# Substitution by substitution: an antibody against a Clostridium DUF4325 protein

The surface this antibody covers is a patch of helix, strand and loop on a DUF4325 domain-containing protein from Clostridium, where oily side chains sit among charged ones. Every structure here, and every gain, loss or tie, is a computational estimate rather than a measurement.

Target sequence: MKEIIVRDILKSNVAISKDDGDIVFNQIKTEIENKNSILIDFKNIDLINTAFLNNAIGKIYFIPIEKRMDTTVRIVNFPLEVMELLEEVINTAKEKASITEDA

Starting antibody Fv: VH: EVQLQQSGPGLVKPSQTLSLTCAISGDSITRNFVKWNWIRQSPSRGLEWLGRTYYRLRWKNDYAVSVKSRITINPDTSKNQFSLQLNSVTPEDTAVYYCARADSGESYELWGPALDVWGQGTMVTVSS VL: QAVVTQPASVSGSPGQSITISCTGTSSDVGGLENVSWYQQHPGKAPKLIIYETSKRPSGISYRFSGSKSGNTASLTISGLQAEDEANYYCSSIEDVPSFGGGTKVTVL

Backbone model:
């Protein structure tokens, strides 16, 4: 299990930009392509929005299934007050990825 | 050891409300990253997910489209239980009803967690 | 909801290996992410035996193994025993469970 600590990657407790989302996503993608299961750790992140989450987390569902089917991806220490935001981003990404890849 | 214990009547008349309860021991109904589900099983439909409830700073529910207009799932935090109410039942609602836990531990599973603990089942017959 | 398809029955003799297939049939599944398998004996609740396509919960025999190739997940039961006679259900992993129709395993 490889741990991805968002604060260490961003060197900030603020995760609100699309560019920062892409930086985190690129590390996630690298681990998935190497067949590593990952734990994405949001400890010490105080501010999160959909722009960041769409690019960091939502884009995971657009990785081809054959590259990610042998891995697990878990999120830990996510701020509970914004968990609904995470779930909305994930549900939207799953829906879009299903249409794009399977249609 | 986590156990789900079901209770409720096994016979319900058509047009009435089916009402079942699932009591949780060994776990907390408000634990993060857990979702509490109802599933039913009949010879004609097989295993059919009905809905779930879970706590994320407030109670949230998701319901299967097929029953969305008739179903309510209510948590009871003080009793560590959750209930199923299915309104306006017909004989086609005759099934064995199960409650089940979907547990991600202390993390959010992006691919979705499996149903790891099941109640014993309650046979519900809808008949005059 | 995603649709998954299983054979109605599979049989084998004691000591043999058998394989049960689970095939995704819609764009919603996208090739069956994170498949789970459930064993159900008559009159009992389903029991989780495989999660995340190939992992066994604590207490599940090593005789049960899961795998996936393309749009098909497989459950393999090696060293078939009389107690393995049951119905087996696959579930495609999405936010909400979607179950296959079940496969009855008969031990000859």
């Amino acid at each position: 299990m490889k741990e991805i600590i968002v604060r260490d990657i961003l060197k900030s407790n603020v995760a609100i930009s699309k560019d920062d989302g892409d930086i985190v996503f690129n590390q996630i993608k690298t681990e998935i392509e190497n067949k590593n299961s990952i734990l994405i750790d949001f400890k010490n992140i105080d501010l999160i929005n959909t722009a960041f989450l769409n690019n960091a987390i939502g884009k995971i569902y657009f990785i081809p299934i054959e590259k990610r089917m042998d891995t697990t991806v878990r999120i830990v220490n996510f701020p509970l007050e914004v968990m609904e935001l995470l779930e909305e981003v994930i549900n939207t990404a799953k829906e879009k990825a299903s249409i794009t890849e399977d249609a | 050891e986590v156990q789900l214990q079901q209770s409720g009547p096994g016979l319900v008349k058509p047009s009435q409300t089916l009402s079942l309860t699932c009591a949780i021991s060994g776990d907390s109904i408000t634990r993060n990253f857990v979702k509490w589900n109802w599933i039913r099983q009949s010879p004609s439909r097989g295993l059919e997910w009905l809905g779930r409830t879970y706590y994320r700073l407030r109670w949230k529910n998701d319901y299967a489209v097929s029953v969305k207009s008739r179903i309510t799932i209510n948590p009871d935090t003080s009793k560590n239980q959750f209930s199923l109410q299915l309104n306006s039942v017909t004989p086609e609602d005759t099934a064995v009803y199960y409650c089940a836990r979907a547990d991600s531990g202390e993390s959010y599973e992006l691919w979705g967690p499996a149903l790891d603990v099941w109640g014993q089942g309650t046979m519900v017959t809808v008949s005059s | 909801q995603a649709v998954v398809t299983q054979p109605a029955s599979v049989s084998g003799s004691p000591g043999q290996s058998i394989t049960i297939s689970c095939t995704g049939t819609s764009s919603d599944v996208g090739g069956l992410e994170n498949v789970s398998w459930y064993q159900q004996h008559p009159g009992k609740a389903p029991k989780l035996i495989i999660y995340e396509t190939s992992k066994r919960p604590s207490g599940i025999s090593y005789r049960f193994s899961g795998s996936k190739s393309g749009n098909t997940a497989s459950l393999t039961i090696s060293g078939l025993q009389a107690e393995d006679e049951a119905n087996y259900y696959c579930s495609s992993i999405e936010d909400v469970p979607s179950f296959g129709g079940g496969t009855k395993v008969t031990v000859l």

A script picks the substitutions, and each step is compared with the template, the best design so far. Residues are numbered sequentially along each chain, without antibody numbering conventions.

## Step 1: light E33D and light I93V

Q: The starting antibody has no reliable placement on the target, so neither light E33 nor light I93 has known contacts. Would shortening both give a better predicted binder?

A: Yes, a better one, and it becomes the template. Light D33 rests against target M69, while light V93 makes no lasting contact. These contacts do little to explain the gain, and neither substitution can take sole credit.

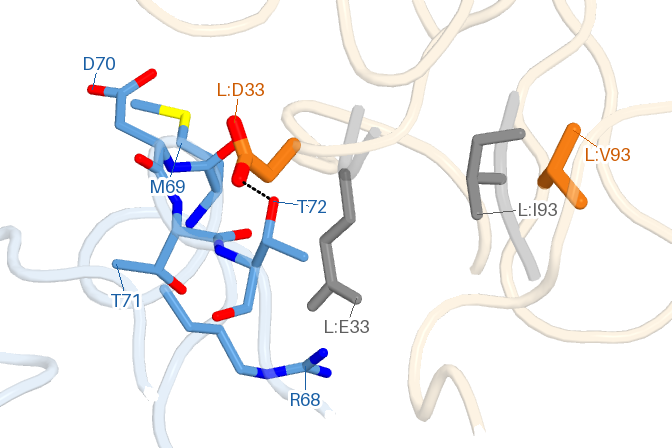
Light E33D and I93V near target R68 to T72, with the old binder laid onto the new pose, old side chains gray, new ones orange and target residues blue. These views use one predicted model apiece and draw its polar contacts as dashes; the text goes by what most predictions agree on, which may be fewer bonds.

## Step 2: heavy Y54E and heavy Y108F

Q: Heavy Y54 grazes target E87. Heavy Y108 lies against target E87 and I90 and makes a backbone hydrogen bond with I75. These substitutions would impair predicted recognition: true?

A: True, and severely, so the template stays. The antibody no longer settles convincingly on the target. A glutamate beside target E87 could repel it, though the lost hydroxyl at heavy 108 may also matter.

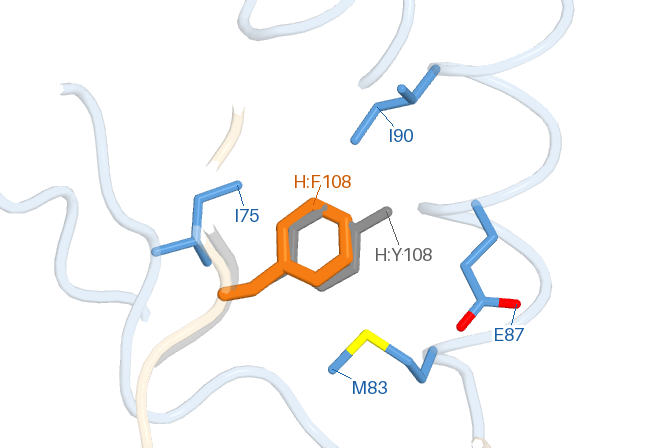
Heavy Y108F with target I75, M83, E87 and I90.

## Step 3: heavy E106D and light D33E

Q: Heavy E106 has no stable partner, and light D33 touches target M69. Judge this variant: does predicted binding drop?

A: No, it holds steady, and the template is unchanged. Heavy D106 still has no partner, and light E33 leans on target R68. The two acids seem to serve about equally at light 33.

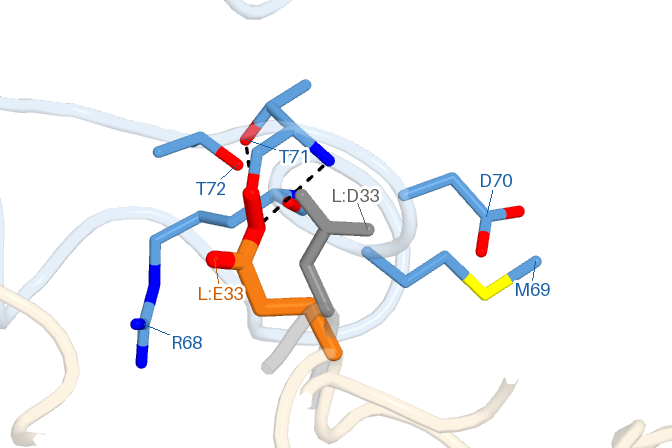
Light D33E beside target R68 to T72.

## Step 4: heavy E109D and light D33I

Q: Heavy E109 forms a salt bridge with target R74, and light D33 sits on target M69. Is this variant a predicted downgrade?

A: No, it is a large upgrade and the new template. Heavy D109 keeps the bridge with a shorter side chain. Light I33 meets target I65 and M69, oily neighbors that plausibly suit it better than an acid. Salt bridges also appear from heavy K35 to target E87 and from light K68 to target D70. Either substitution could be responsible.

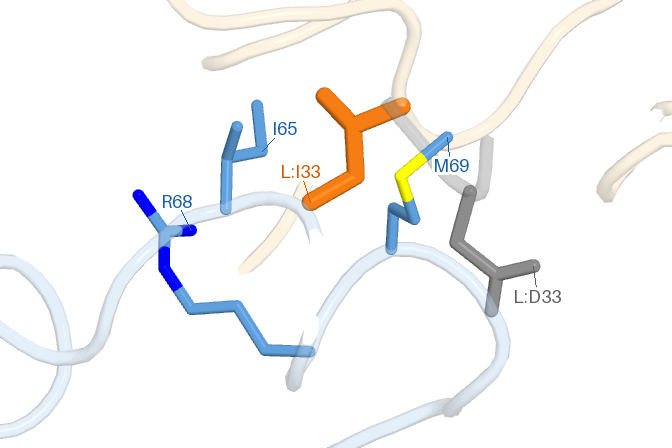
Light D33I with target I65, R68 and M69, the old binder laid onto the new pose.

## Step 5: heavy R56I

Q: Heavy R56, in CDR-H2, lies against target E87 and forms a salt bridge with it. Is isoleucine predicted to bind better or worse?

A: Better, and it joins the template. Heavy I56 contacts target M83, while heavy Y54 and K60 pick up a hydrogen bond and a salt bridge to target E87. The likely benefit is a new hydrophobic contact, with neighbors taking over the arginine's polar job.

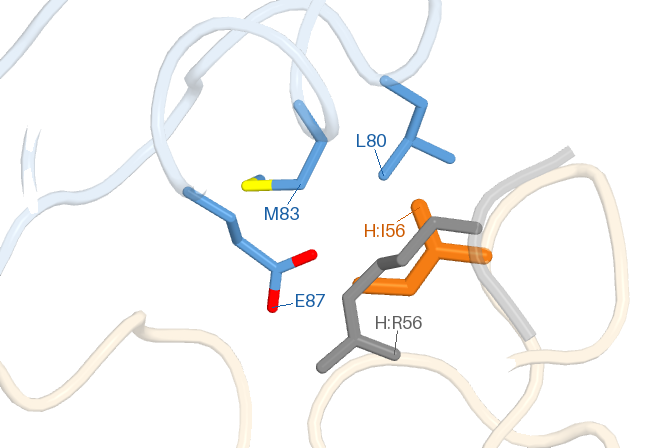
Heavy R56I with target L80, M83 and E87.

## Step 6: heavy D109N and light E94I

Q: Heavy D109 pairs with target R74, and light E94 with target R68. Would replacing both acids give a better predicted binder?

A: No, an equivalent one, so the template stands. Heavy N109 still lies against target R74, and light I94 just brushes target I65 and K94. Both salt bridges vanish at no net cost, perhaps because water competes for such charges.

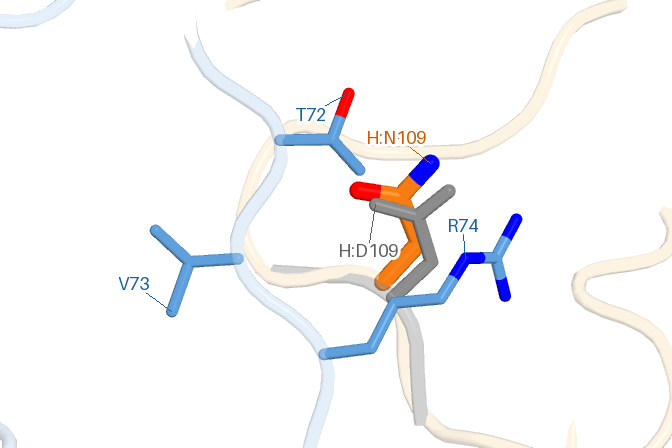
Heavy D109N with target T72, V73 and R74.

## Step 7: heavy F33A and heavy L110V

Q: Heavy F33 touches target M83. Heavy L110 nestles among target I60, Y61, V73 and I75, with its backbone hydrogen-bonded to Y61 and V73. Shrinking both would impair predicted recognition: true?

A: True, by a wide margin, and the variant is dropped. Heavy A33 loses hold of the target. Heavy V110 keeps the hydrogen bonds but no longer reaches target I60. Lost hydrophobic contact at either site could account for the fall.

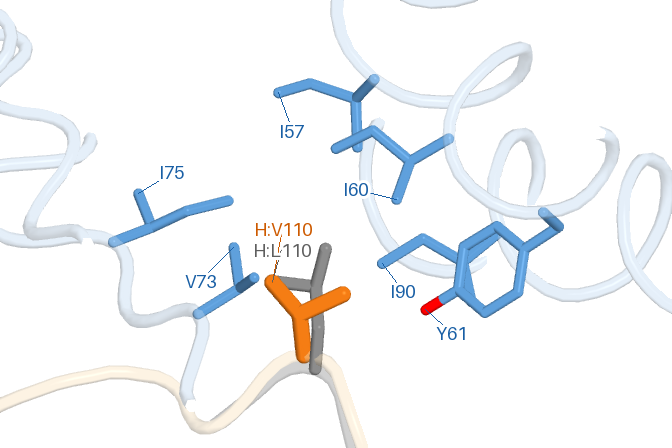
Heavy L110V among target I57, I60, Y61, V73, I75 and I90.

## Step 8: heavy D109E and light I33E

Q: Heavy D109 bridges to target R74, and light I33 rests on target M69. With glutamate at both, does predicted binding drop?

A: Yes, steeply, and the template stays. Heavy E109 keeps its bridge. Light E33 forms one with target R68, but light E94 loses its own to that arginine. This roughly undoes step 4 and again suggests that a salt bridge alone says little about fit.

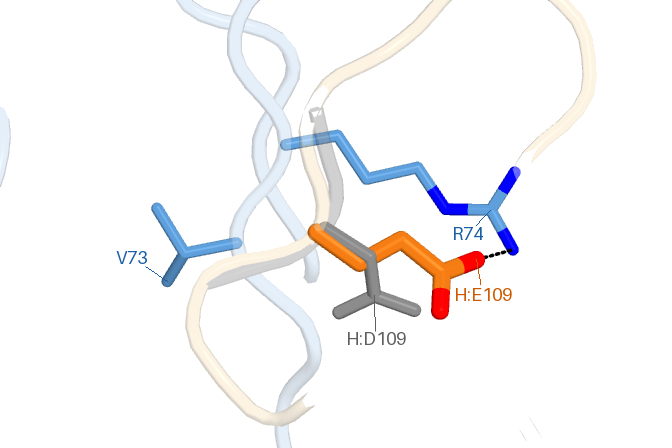
Heavy D109E with target V73 and R74.

## Step 9: heavy I56R and heavy D109E

Q: Heavy I56 sits on target M83, and heavy D109 pairs with target R74. Should restoring the starting residues count as a predicted downgrade?

A: Yes, a large one, and neither is kept. Heavy R56 returns to target E87, whose bonds to heavy Y54 and K60 disappear. Heavy E109 still bridges to target R74. The loss exceeds the gain in step 5, hinting that the longer acid carries its own cost.

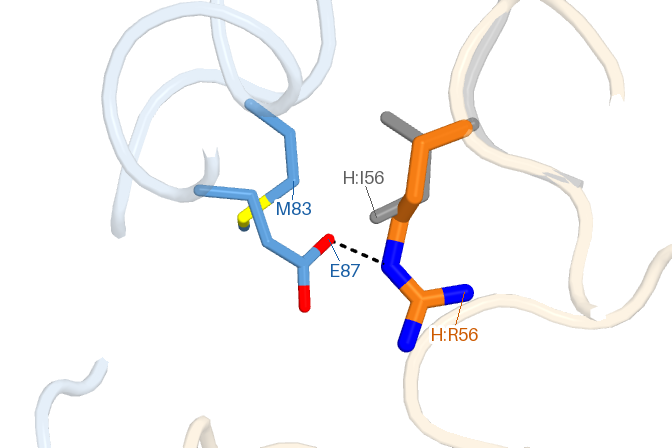
Heavy I56R with target M83 and E87, the old binder laid onto the new pose.

## Step 10: heavy Y54R and light N34L

Q: Heavy Y54 touches and hydrogen-bonds to target E87, while light N34 has no consistent contact. Is this variant predicted to bind better or worse?

A: Better, and both enter the template. Heavy R54 forms a salt bridge with target E87, as heavy K60 gives up its own. Light L34 lies along target D70, T71 and T72, and light I33 trades its contact with target M69 for a backbone hydrogen bond to D70. The charge match and the closer loop contact may both help.

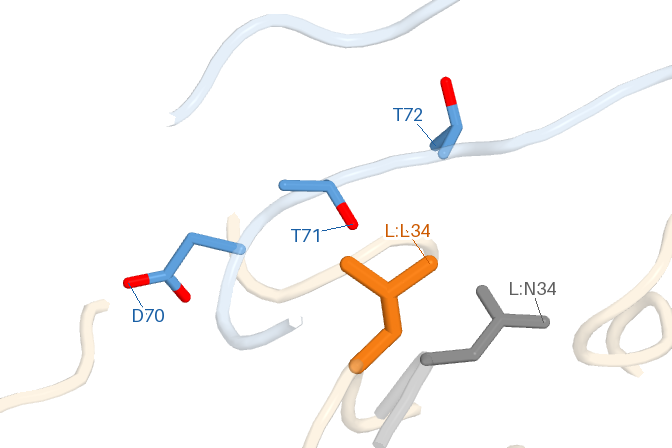
Light N34L with target D70, T71 and T72.

## Step 11: heavy D109V

Q: Heavy D109 lies against target R74 in a salt bridge. Would valine give a better predicted binder?

A: No, an equivalent one, and aspartate stays. Heavy V109 still touches target R74, which gains hydrogen bonds from heavy S104 and S107. With aspartate, asparagine and valine all tolerated, and glutamate present in poorer designs, compactness seems to matter more here than charge.

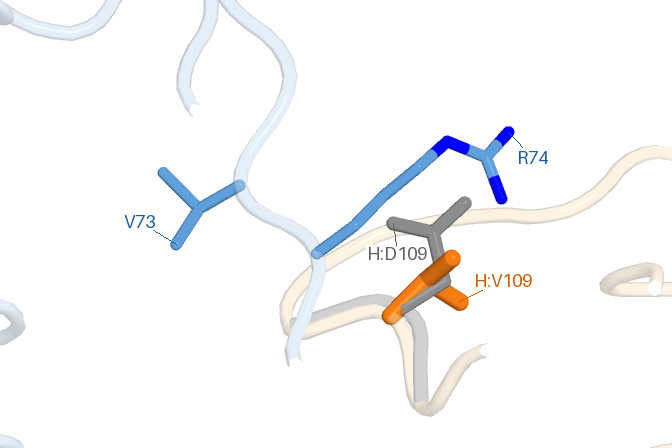
Heavy D109V with target V73 and R74.

## Step 12: heavy P113T and light V96P

Q: Neither heavy P113 in CDR-H3 nor light V96 in CDR-L3 keeps contact with the target. Changing them would impair predicted recognition: true?

A: Not true; recognition is predicted to improve, and this becomes the template. Neither new residue engages the target, and light D95 loses a salt bridge to target K94, so contacts do not explain the gain. Proline restricts the backbone, making altered loop shape one possibility.

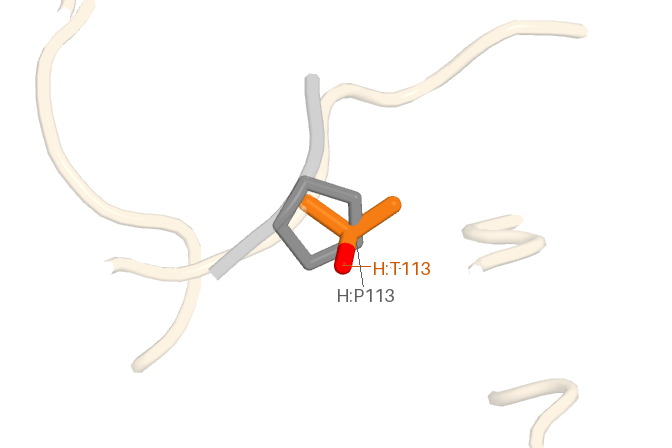
Heavy P113T, with no target residue close enough to draw.

## Step 13: heavy Y108I

Q: Heavy Y108 covers target M83, E87 and I90 and bonds backbone to backbone with I75. Does predicted binding drop with isoleucine?

A: No, it holds steady, and the template keeps tyrosine. Heavy I108 preserves the backbone bond and touches target I75 and M83. The ring and its hydroxyl appear dispensable here, which points toward heavy Y54E as the trouble in step 2 without proving it.

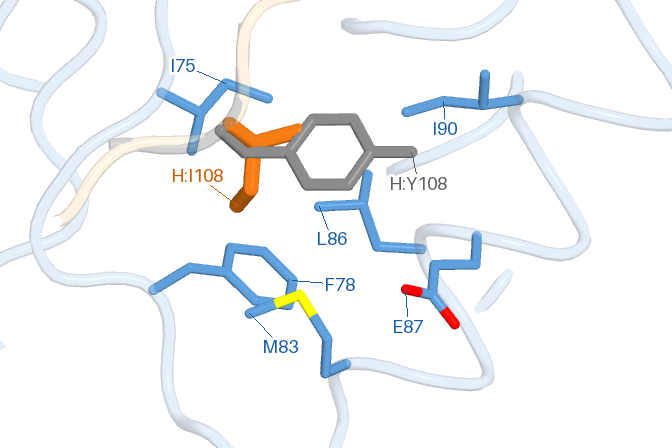
Heavy Y108I with target I75, F78, M83, L86, E87 and I90.

## Step 14: light S27G and light I33F

Q: Light S27 has no regular partner. Light I33 leans on target R68 and makes a backbone hydrogen bond with D70. Is this variant a predicted downgrade?

A: No, essentially a lateral move, and it is not adopted. Light G27 has no partner either. Light F33 spreads over target I65, R68 and M69, but the backbone bond goes, as does a hydrogen bond from heavy W111 to target T71. Broader contact may simply offset those losses.

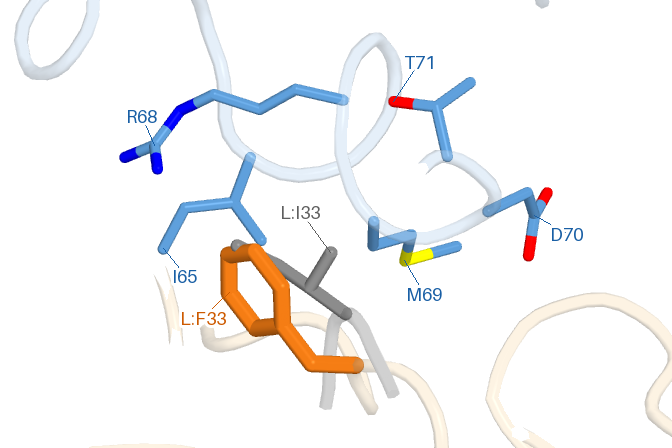
Light I33F with target I65 and R68 to T71.

## Step 15: heavy R58K and heavy L110F

Q: Heavy R58 bridges to target E84, and heavy L110 sits among target I60, Y61, V73 and I75. Is this variant predicted to bind better or worse?

A: Far worse, so the template stays. Heavy K58 keeps the bridge, and heavy F110 additionally reaches target I57 and I90. However, heavy Y108 loses target M83 and E87, and heavy K60 loses its bridge to E84. The ring may crowd the pocket and shift the loop, though the lysine cannot be cleared of blame.

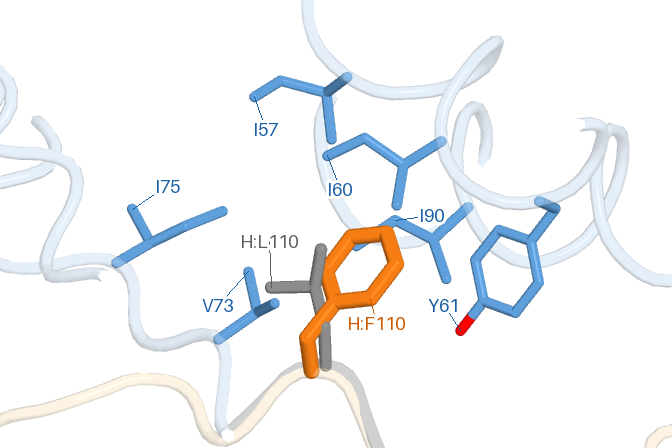
Heavy L110F among target I57, I60, Y61, V73, I75 and I90.

## Step 16: heavy R54N and light I33R

Q: Heavy R54 pairs with target E87, and light I33 contacts target R68 and D70. Would these substitutions give a better predicted binder?

A: No, a worse one, and they are set aside. Heavy N54 has no lasting contact. Light R33 touches target I65 but brings its positive charge close to R68. Lost attraction and added repulsion are both plausible causes.

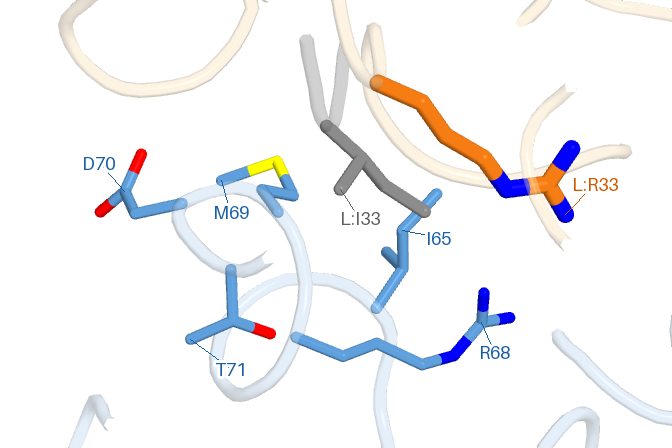
Light I33R with target I65 and R68 to T71.

## Step 17: heavy F33M and heavy L110Y

Q: Heavy F33 rests on target L80 and M83, and heavy L110 occupies the pocket by target Y61. These substitutions would impair predicted recognition: true?

A: True, heavily, and the template stands. Heavy M33 keeps only target M83. Heavy Y110 hydrogen-bonds to the backbone of target I57, but loses contact with I75 and the bond to Y61. Leucine may fit this pocket better than smaller or larger residues, although every replacement comes with a second substitution.

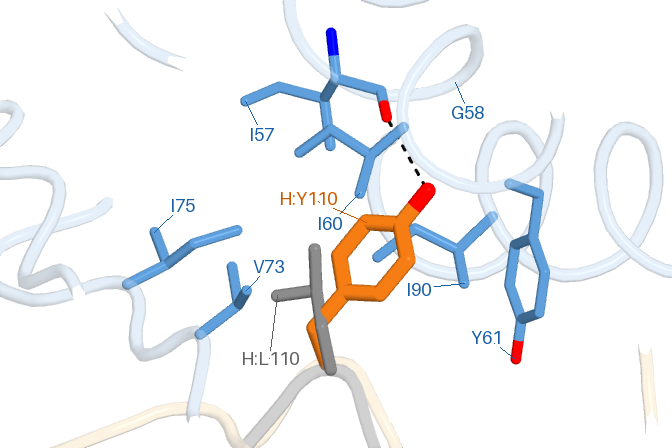
Heavy L110Y among target I57, G58, I60, Y61, V73, I75 and I90.

## Step 18: heavy W111M

Q: Heavy W111 lies against target I60, Y61, R68 and V73 and hydrogen-bonds to T71. With methionine, does predicted binding drop?

A: Yes, sharply, and tryptophan stays. Heavy M111 touches only target V73, while heavy L110 loses target I60 and light I33 loses target R68. This lone substitution clearly causes the predicted loss, probably because methionine supplies neither the broad ring nor its hydrogen-bond donor.

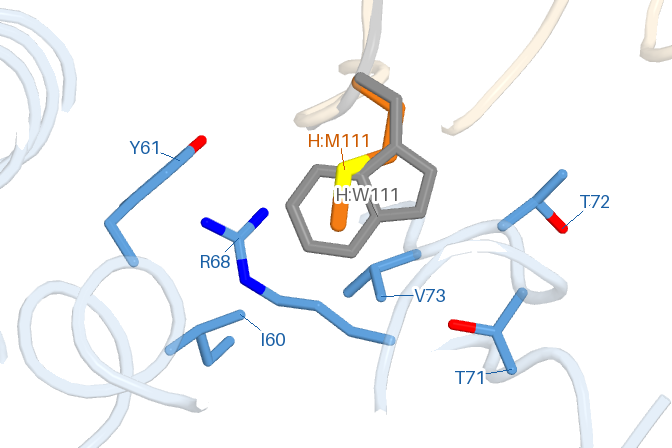
Heavy W111M with target I60, Y61, R68, T71, T72 and V73.

## The resulting design

The best design is the template from step 12, predicted to bind far better than the start and with a confidently modelled interface. It carries heavy Y54R, R56I, E109D and P113T, and light E33I, N34L, I93V and V96P.

Final sequence: VH: EVQLQQSGPGLVKPSQTLSLTCAISGDSITRNFVKWNWIRQSPSRGLEWLGRTRYILRWKNDYAVSVKSRITINPDTSKNQFSLQLNSVTPEDTAVYYCARADSGESYDLWGTALDVWGQGTMVTVSS VL: QAVVTQPASVSGSPGQSITISCTGTSSDVGGLILVSWYQQHPGKAPKLIIYETSKRPSGISYRFSGSKSGNTASLTISGLQAEDEANYYCSSVEDPPSFGGGTKVTVL

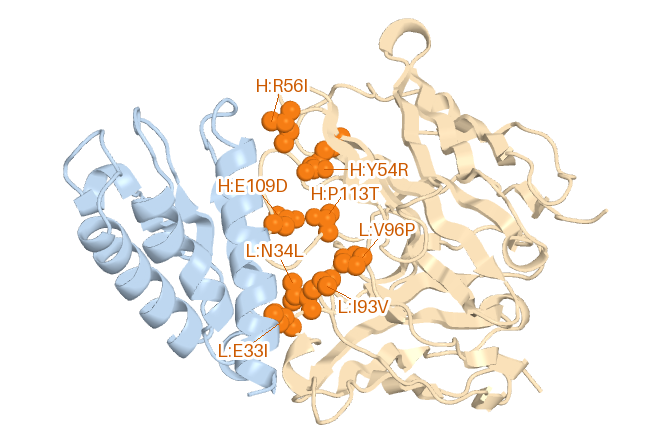
The whole final complex, with the target pale blue, the binder pale orange and side chains that differ from the start as orange spheres.

## What this target wants

The predictions favor a CDR-H3 whose backbone pairs with the target strand at V73 and I75. Tryptophan at heavy 111 has the clearest support, alongside leucine at heavy 110 in the pocket lined by target I60 and Y61. Heavy 108 accepts tyrosine or isoleucine. Heavy 109, against target R74, seems to need a compact side chain that can be charged or neutral.

Around this core, the favored design places hydrophobic heavy F33 and I56 over target L80 and M83, and basic heavy R54, R58 and K60 opposite target E87 and E84. Hydrophobic residues at light 33 and 34 cover the target from R68 to T72.

The predictions argue against methionine at heavy 111 and arginine at heavy 56. On the weaker evidence of paired substitutions, they also discourage resizing heavy L110, trimming heavy F33, placing glutamate at heavy 54 or 109, and putting a charge at light 33.